Side-chain swaps in a minibinder against a DUF7793 protein

The target is a DUF7793 domain-containing protein from Bacteroidota, and the sequence may be just one domain of it.

Target sequence: MQTEEIKKIETDLFITSINKSGIGQMHFKDNITVDVEEQMEHLNVLKKITDNKPTPFVVTAGEGVTITKEARDNALVIEPLSPICATAVVVQNLAYRIIAEFYIKVQKPKQPYKVFTDKEKAFEWCKQFVKQTA

Starting binder: GSEEAQRELREILEIMVEIAKADEARGGGSSFSEAAIREAKRSLIDFFFDDFYYYKLDMRAIMREFAEFVRERLKDNPDYAEIVEKLDEFLRRI

This is the structural model for those sequences.
């Protein structure tokens, strides 16, 4: 388990960290709504914690997380500004995982994007992107 | 978005709830709470209605593609055989 964090920033909505291997993790807290304002605040956190260097991220979320349509649309606009270079989403329930996988199929993100049930496998997958971006 | 498309969307959402409940019963770890079910339904509704306009997608076509995707994911798992049959019937009607 990649638990050796060297940087961590916690806000009301998110917990964001970087481990010794250079892999980021971000966690969406329970019962939050992410609108454009919250998204832009988190973009600033991402830039700070990564020093603007391309960084792969493992994403987890609590229950009751809503991302507004405006924030989802804005994510496409801010993607070139984000230091995230690959995304591993950890989703436990099969129904949610199928939904996430279908969303990826439809959206066709230009960066590597993959869904996992096992957080350790998500971290292992991210390792391949750390040195390739330097 | 016709009334027919809305009824078809509700049907596929109920199938997804069945998948979530079956997974919970088999997974042994995580409970799929009523709140999580409501959020899944809201997320799918937002995806099909709001994102369709952004990408100019035909709602029935994307529901068919989604149902086929779900079926393909489950087709070889005997634990979901009844759900696959429901998906087959759904796909034949649309």
């Amino acid at each position: 388990m990649q638990t050796e964090e060297i940087k961590k920033i916690e806000t009301d909505l998110f917990i964001t960290s970087i481990n010794k291997s250079g892999i980021g993790q971000m966690h969406f807290k329970d019962n939050i709504t992410v609108d454009v304002e919250e998204q832009m605040e988190h973009l600033n956190v991402l830039k700070k914690i990564t020093d603007n260097k391309p960084t792969p991220f493992v994403v987890t979320a609590g229950e009751g997380v809503t991302i507004t349509k405006e924030a989802r649309d804005n994510a496409l606009v801010i993607e070139p500004l984000s230091p995230i270079c690959a995304t591993a989403v950890v989703v436990q329930n099969l129904a949610y995982r199928i939904i996430a996988e279908f969303y990826i199929k439809v959206q066709k993100p230009k960066q590597p994007y993959k869904v996992f049930t096992d957080k350790e496998k998500a971290f292992e997958w991210c390792k391949q992107f750390v040195k390739q971006t330097a | 978005g016709s009334e027919e498309a809305q009824r078809e969307l509700r049907e596929i959402l109920e199938i997804m709830v069945e998948i979530a409940k079956a997974d919970e019963a088999r997974g042994g770890g995580s409970s799929f709470s009523e709140a999580a079910i409501r959020e899944a339904k809201r997320s799918l509704i937002d995806f099909f209605f709001d994102d369709f306009y952004y990408y100019k997608l035909d709602m029935r076509a994307i529901m068919r593609e989604f149902a086929e995707f779900v079926r393909e994911r489950l087709k070889d798992n005997p634990d979901y055989a009844e759900i696959v049959e429901k998906l087959d019937e759904f796909l034949r009607r649309i």

All structures and outcomes here are computed, and none has been tested by experiment.

Swapping Phe69 to Val in the binder's third helix is predicted to weaken binding greatly. In the starting design, the ring lies against Ile98, Glu101, Phe102 and Lys105 on a target helix. With valine, the binder cannot be placed reliably, so there are no new contacts to read. A short, branched side chain probably cannot cover the same surface. The starting design remains the running best.

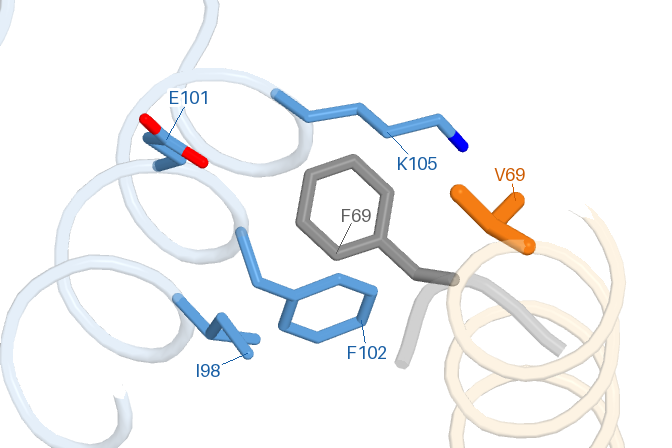
Phe69 to Val near target Ile98, Glu101, Phe102 and Lys105, with the variant laid onto the earlier pose, the old side chain gray, the new one orange and target residues blue. Only one of the repeated predictions is pictured each time, with dashes for its possible hydrogen bonds; some don't hold up in repeat predictions, and the text doesn't count them.

Glu39 to Met in the binder's second helix, together with Glu65 to Gln in the third, is predicted to be neutral. Position 39 shifts its contact from target Gly64 to Val65. Gln65 still rests on target Phe102 but lacks the charge for the salt bridge to Lys105, and binder Leu74 gains contact with target Leu94. The salt bridge looks dispensable, unless the other changes offset its loss. Neither swap is kept.

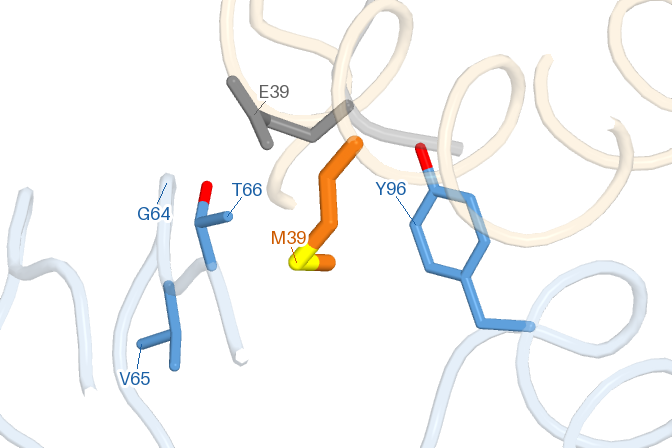
Glu39 to Met, with target Gly64, Val65, Thr66 and Tyr96.

With Asp23 to Leu in the first helix and Ile62 to Met in the third, the modelled interaction gets much weaker. Asp23 touches target Leu94 and hydrogen bonds to its backbone and to Asn93, while Ile62 sits against target Phe102. The variant has no dependable docked position. Leucine cannot make those side-chain hydrogen bonds, but the two swaps are not separated here, and both are dropped.

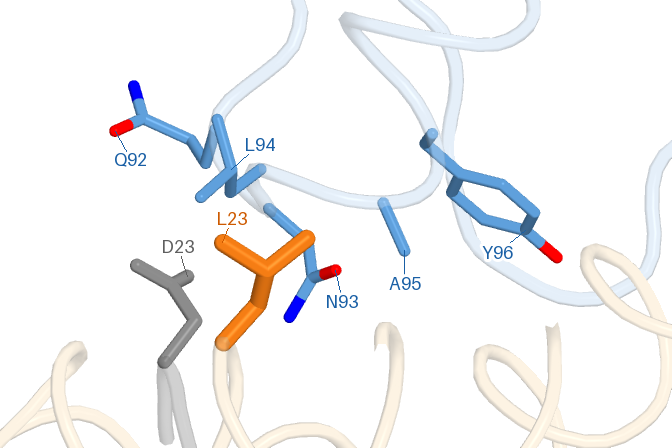
Asp23 to Leu, laid onto the earlier pose, with target Gln92, Asn93, Leu94, Ala95 and Tyr96.

A variant carrying Asp51 to Glu in the second helix and Val70 to Ala in the third is predicted to bind worse. Asp51 forms salt bridges with target Lys69 and Arg72, close to the like charge of Asp73. The longer glutamate keeps Arg72, loses Lys69 and leans on Tyr103. Ala70 only grazes target Ile98, which valine meets fully. Binder Asp50 gains a salt bridge to Arg72 and Phe66 reaches Ile98, but these do not make up the difference. Either swap could be responsible, and neither is kept.

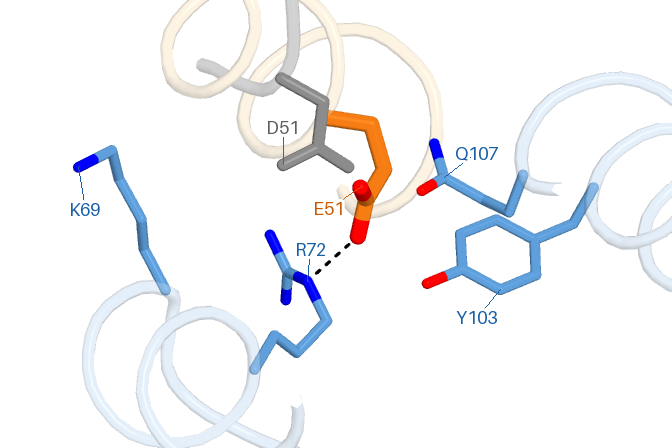
Asp51 to Glu, with target Lys69, Arg72, Tyr103 and Gln107.

Tyr80 to Arg, in a binder loop, is predicted to be strongly deleterious. The tyrosine lies against target Leu94, and with arginine the model finds no trustworthy arrangement of the complex. A flexible, charged side chain is plausibly a poor substitute for a ring beside leucine, though the swap might also disturb the binder's own fold. Tyr80 stays.

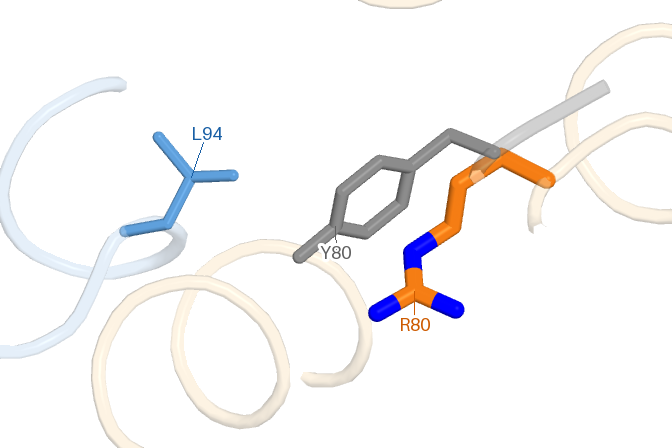
Tyr80 to Arg, laid onto the earlier pose, with target Leu94.

Changing Asp51 to Thr in the second helix leaves predicted binding about the same. The salt bridges to target Lys69 and Arg72 disappear, as does the likely repulsion from Asp73, and threonine merely brushes Val106. Binder Leu44 also loses contact with target Ile99. Attraction and repulsion may roughly cancel for an acid here, which would explain why its charge can go at so little cost. The running best is unchanged.

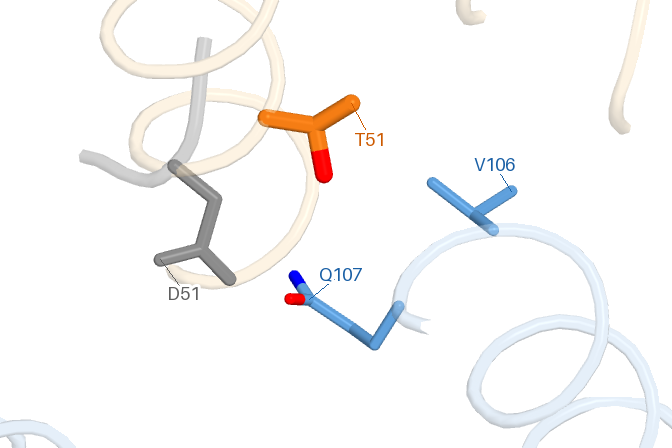
Asp51 to Thr, with the old binder laid onto the new pose and target Val106 and Gln107 drawn.

Phe32 to Gln, in the loop after the first helix, and Glu39 to Phe, in the second helix, are together predicted to be neutral. Phe32 lies against target Asn93 and Tyr96, whereas glutamine finds no lasting partner. Position 39 trades its contact with target Gly64 for a faint one with Val65. Losing one ring and adding another has little net effect, suggesting that this edge of the interface is permissive. The pair is set aside.

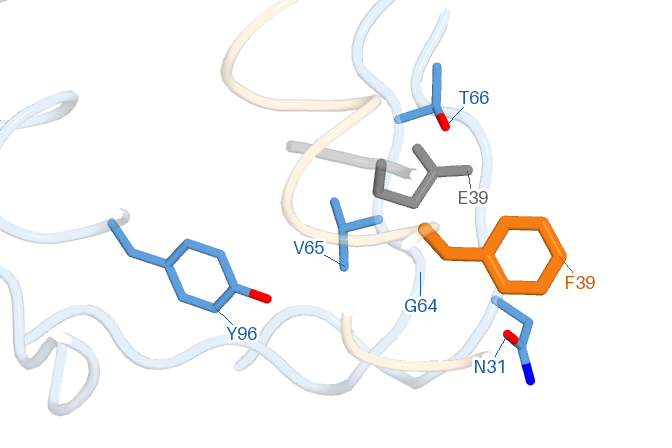
Glu39 to Phe, with target Asn31, Gly64, Val65, Thr66 and Tyr96.

When Phe66 in the third helix is swapped to Met, the modelled interaction gets far weaker. Phe66 meets target Phe102 ring to ring, and the methionine variant yields no reliable complex. Methionine is also hydrophobic, so the position seems to need something more specific, probably the flat, rigid shape of a ring. Phe66 is retained.

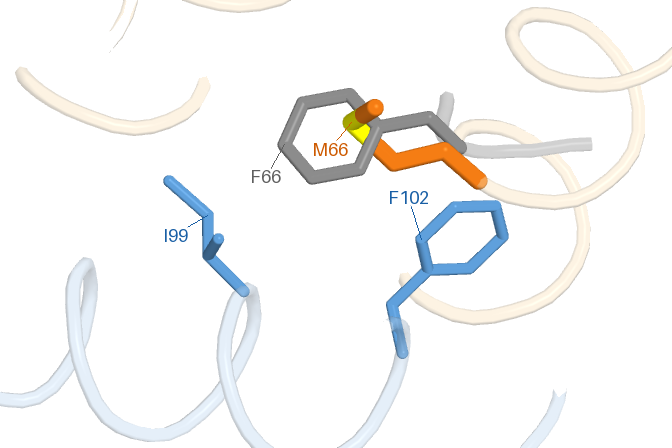
Phe66 to Met, with target Ile99 and Phe102.

Arg73 to Lys, also in the third helix, makes no real difference to predicted binding. Like arginine, lysine lies along target Ile98 and forms a salt bridge with Glu101, and it is no longer close to the like charge of Arg97. Elsewhere, binder Phe52 gains contact with target Val106, and the backbone of binder Ala20 loses its hydrogen bond to Asn93. Either long, positive side chain appears to serve, and the running best keeps arginine.

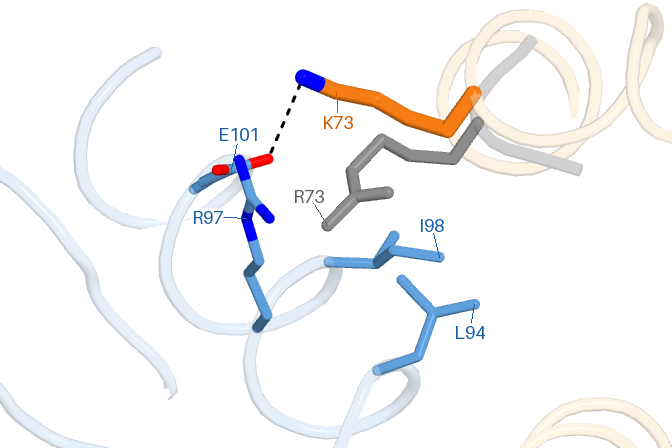
Arg73 to Lys, with target Leu94, Arg97, Ile98 and Glu101.

Combining Asp51 to Glu in the second helix with Phe69 to Ala in the third is predicted to weaken binding severely. The swaps alter the acid facing target Lys69 and Arg72 and remove the ring spanning Ile98 to Lys105, and the binder's placement becomes uncertain. The missing ring is the likelier cause, since valine at 69 does similar damage alone, but glutamate's share is not isolated. Both swaps are discarded.

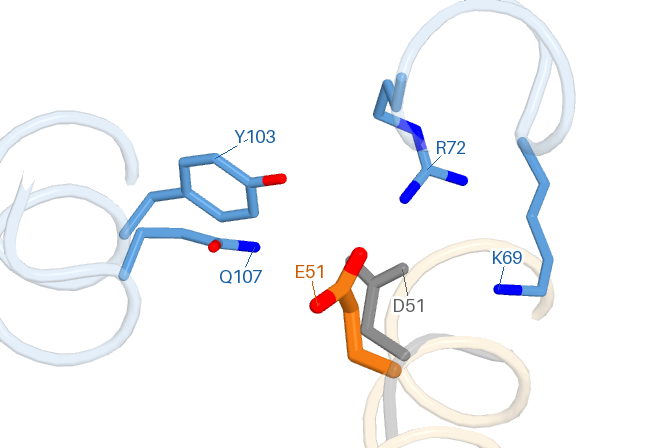
Asp51 to Glu, laid onto the earlier pose, with target Lys69, Arg72, Tyr103 and Gln107.

With Asp23 to Met alone, in the first helix, the binder is predicted to bind much worse. No credible docked structure emerges, and methionine cannot reproduce aspartate's hydrogen bonds to target Asn93 and the Leu94 backbone. Taken with the leucine variant, this suggests that a bulkier nonpolar side chain fits poorly beside the polar start of the target helix. Asp23 stays.

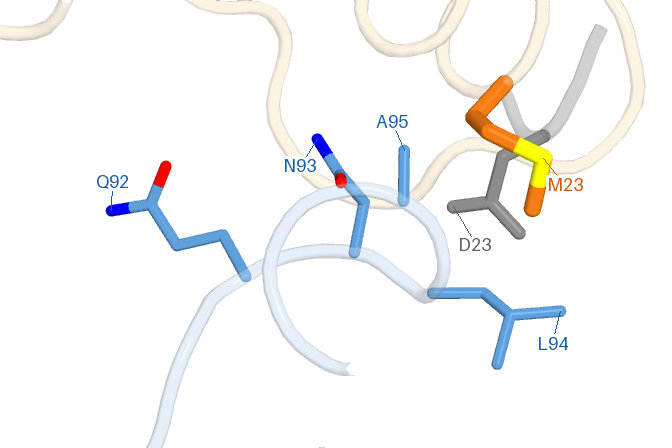
Asp23 to Met, with target Gln92, Asn93, Leu94 and Ala95.

Phe47 to Met in the second helix, paired with Leu74 to Phe in the third, is predicted to be beneficial. Met47 keeps the contacts with target Phe102 and Tyr103. Leu74 scarcely reaches target Leu94 and Ile98, while the larger phenylalanine settles against both. Filling that hydrophobic space is a plausible source of the gain, although neither swap is tested alone.

Other contacts shift too. Binder Asp46 gains a salt bridge to target Arg72, Phe32 meets Ala95, and the Ser30 backbone hydrogen bonds to Asn93. Binder Ile19 leaves Ala95, and the hydrogen bonds from Ala20 to Asn93 and from Asp23 to the Leu94 backbone are lost, so those bonds are evidently not essential in this setting. This variant becomes the running best, and both swaps carry forward.

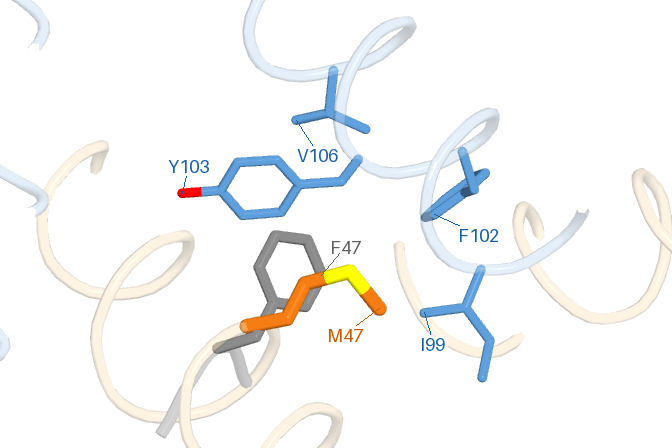
Phe47 to Met, with target Ile99, Phe102, Tyr103 and Val106.

Adding Asp23 to Ala in the first helix and Ala36 to Phe in the second is predicted to be deleterious. Position 23 touches target Leu94 both before and after. Ala36 has a backbone hydrogen bond to target Tyr96, which gives way to ring contacts with Gln92, Asn93 and Tyr96. Binder Phe32 loses Ala95 and Tyr96, and Ser30 exchanges its hydrogen bond to Asn93 for one to the Gln92 backbone. The new ring may be displacing the binder's loop, but the loss of aspartate could also matter. Neither swap is adopted.

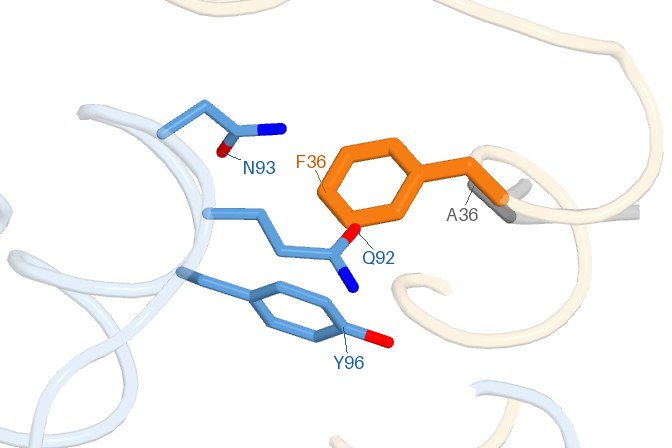
Ala36 to Phe, with target Gln92, Asn93 and Tyr96.

Phe48 to Tyr, in the second helix, is predicted to weaken binding. In the running best Phe48 touches target Phe102, but tyrosine holds no consistent contact with the target. The backbone of binder Asp50 loses a hydrogen bond to target Lys69, while Ser30 gains one with Gln92, backbone to backbone. The added hydroxyl may be hard to accommodate in these nonpolar surroundings. Phe48 is kept.

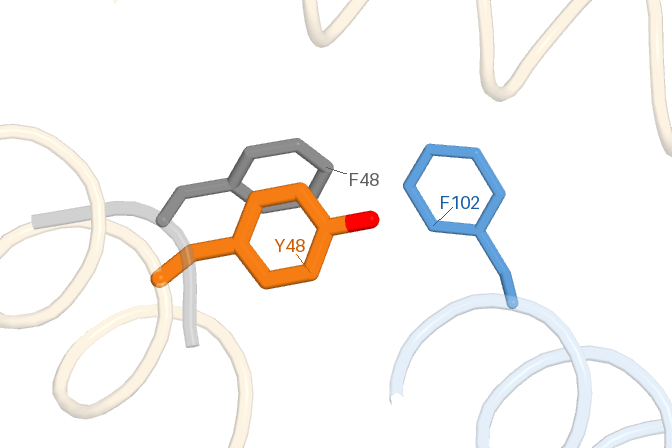
Phe48 to Tyr, with target Phe102.

On swapping Ala40 to Ile in the second helix, the modelled interaction gets stronger. Alanine touches target Tyr96, whereas isoleucine meets Ala95. Binder Ser43 gains contact with target Ile99, Phe66 with Ile98, and the Met47 backbone hydrogen bonds to Tyr103. In exchange, binder Phe32 leaves Ala95 and Tyr96, and Ser30 loses its backbone hydrogen bond to Asn93. The larger hydrophobic side chain seems to seat the binder's helices better along the target helix, at some cost to the loop. Ile40 joins Met47 and Phe74 in the new running best.

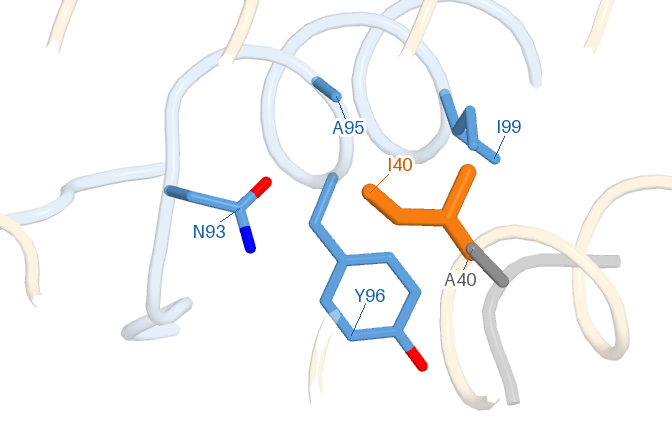
Ala40 to Ile, with target Asn93, Ala95, Tyr96 and Ile99.

Phe66 to Leu, in the third helix, is predicted to be highly deleterious. The ring now reaches target Ile98, Ile99 and Phe102, and with leucine the complex cannot be modelled with any certainty. As with methionine, a nonaromatic hydrophobic side chain appears unable to fill this space. The running best stands.

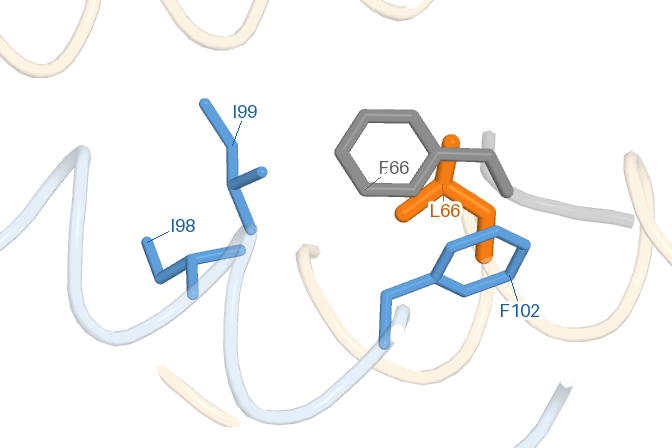
Phe66 to Leu, with target Ile98, Ile99 and Phe102.

Glu39 to Arg in the second helix, made along with Phe66 to Leu in the third, is predicted to bind far worse. Arginine replaces glutamate's hydrogen bond to the target Gly64 backbone with a salt bridge to Glu63. Leu66 retains Phe102 but loses Ile98 and Ile99. Binder Tyr55 gains a hydrogen bond to target Gln107, and Met47 loses its backbone bond to Tyr103. Leucine alone is already very costly, and the new polar contacts do not rescue it. Both swaps are dropped.

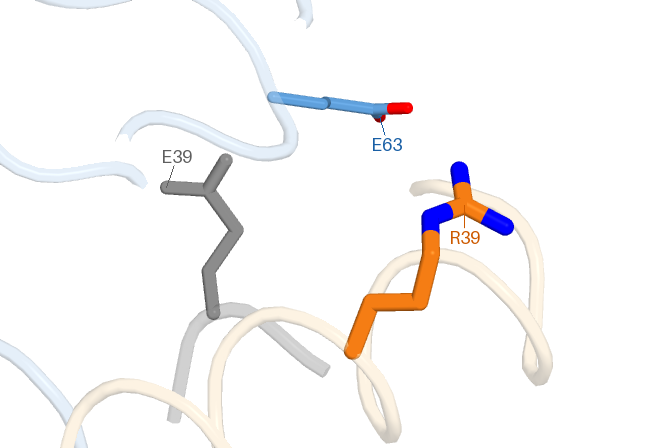
Glu39 to Arg, with the old binder laid onto the new pose and target Glu63 drawn.

The best design overall carries Ala40 to Ile, Phe47 to Met and Leu74 to Phe. It is predicted to bind far better than the starting design, with a confidently modelled interface.

Final binder: GSEEAQRELREILEIMVEIAKADEARGGGSSFSEAAIREIKRSLIDMFFDDFYYYKLDMRAIMREFAEFVRERFKDNPDYAEIVEKLDEFLRRI

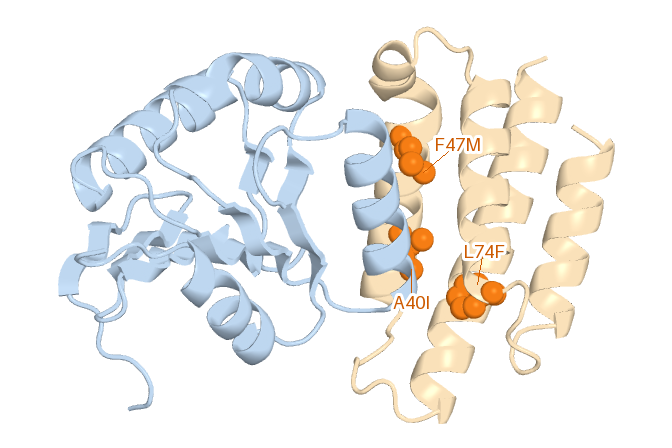
The whole final complex, with the target pale blue, the binder pale orange and the side chains that differ from the start as orange spheres.

The predictions favor a binder that covers the hydrophobic face of the target helix formed by Leu94, Ala95, Ile98, Ile99, Phe102 and Tyr103. Binder positions 66 and 69 do best as phenylalanines against Ile98 and Phe102. Isoleucine is favored over alanine at 40, facing Ala95. Phenylalanine at 74, over Leu94 and Ile98, is favored as a pair with methionine at 47, against Phe102 and Tyr103. Phe48, Tyr80 and the small, polar Asp23 are worth keeping.

Around this core, the modelled complex pairs binder Asp46, Asp50 and Asp51 with target Arg72, and binder Arg73 with target Glu101. The edges look more forgiving: threonine at 51 and lysine at 73 are tolerated, as are the paired changes tried at 32, 39 and 65 in the starting design. The predictions argue against smaller or nonaromatic side chains at 66 and 69, bulky nonpolar ones at 23, an added hydroxyl at 48 and arginine at 80, and against relying on an outlying salt bridge to repay lost hydrophobic packing.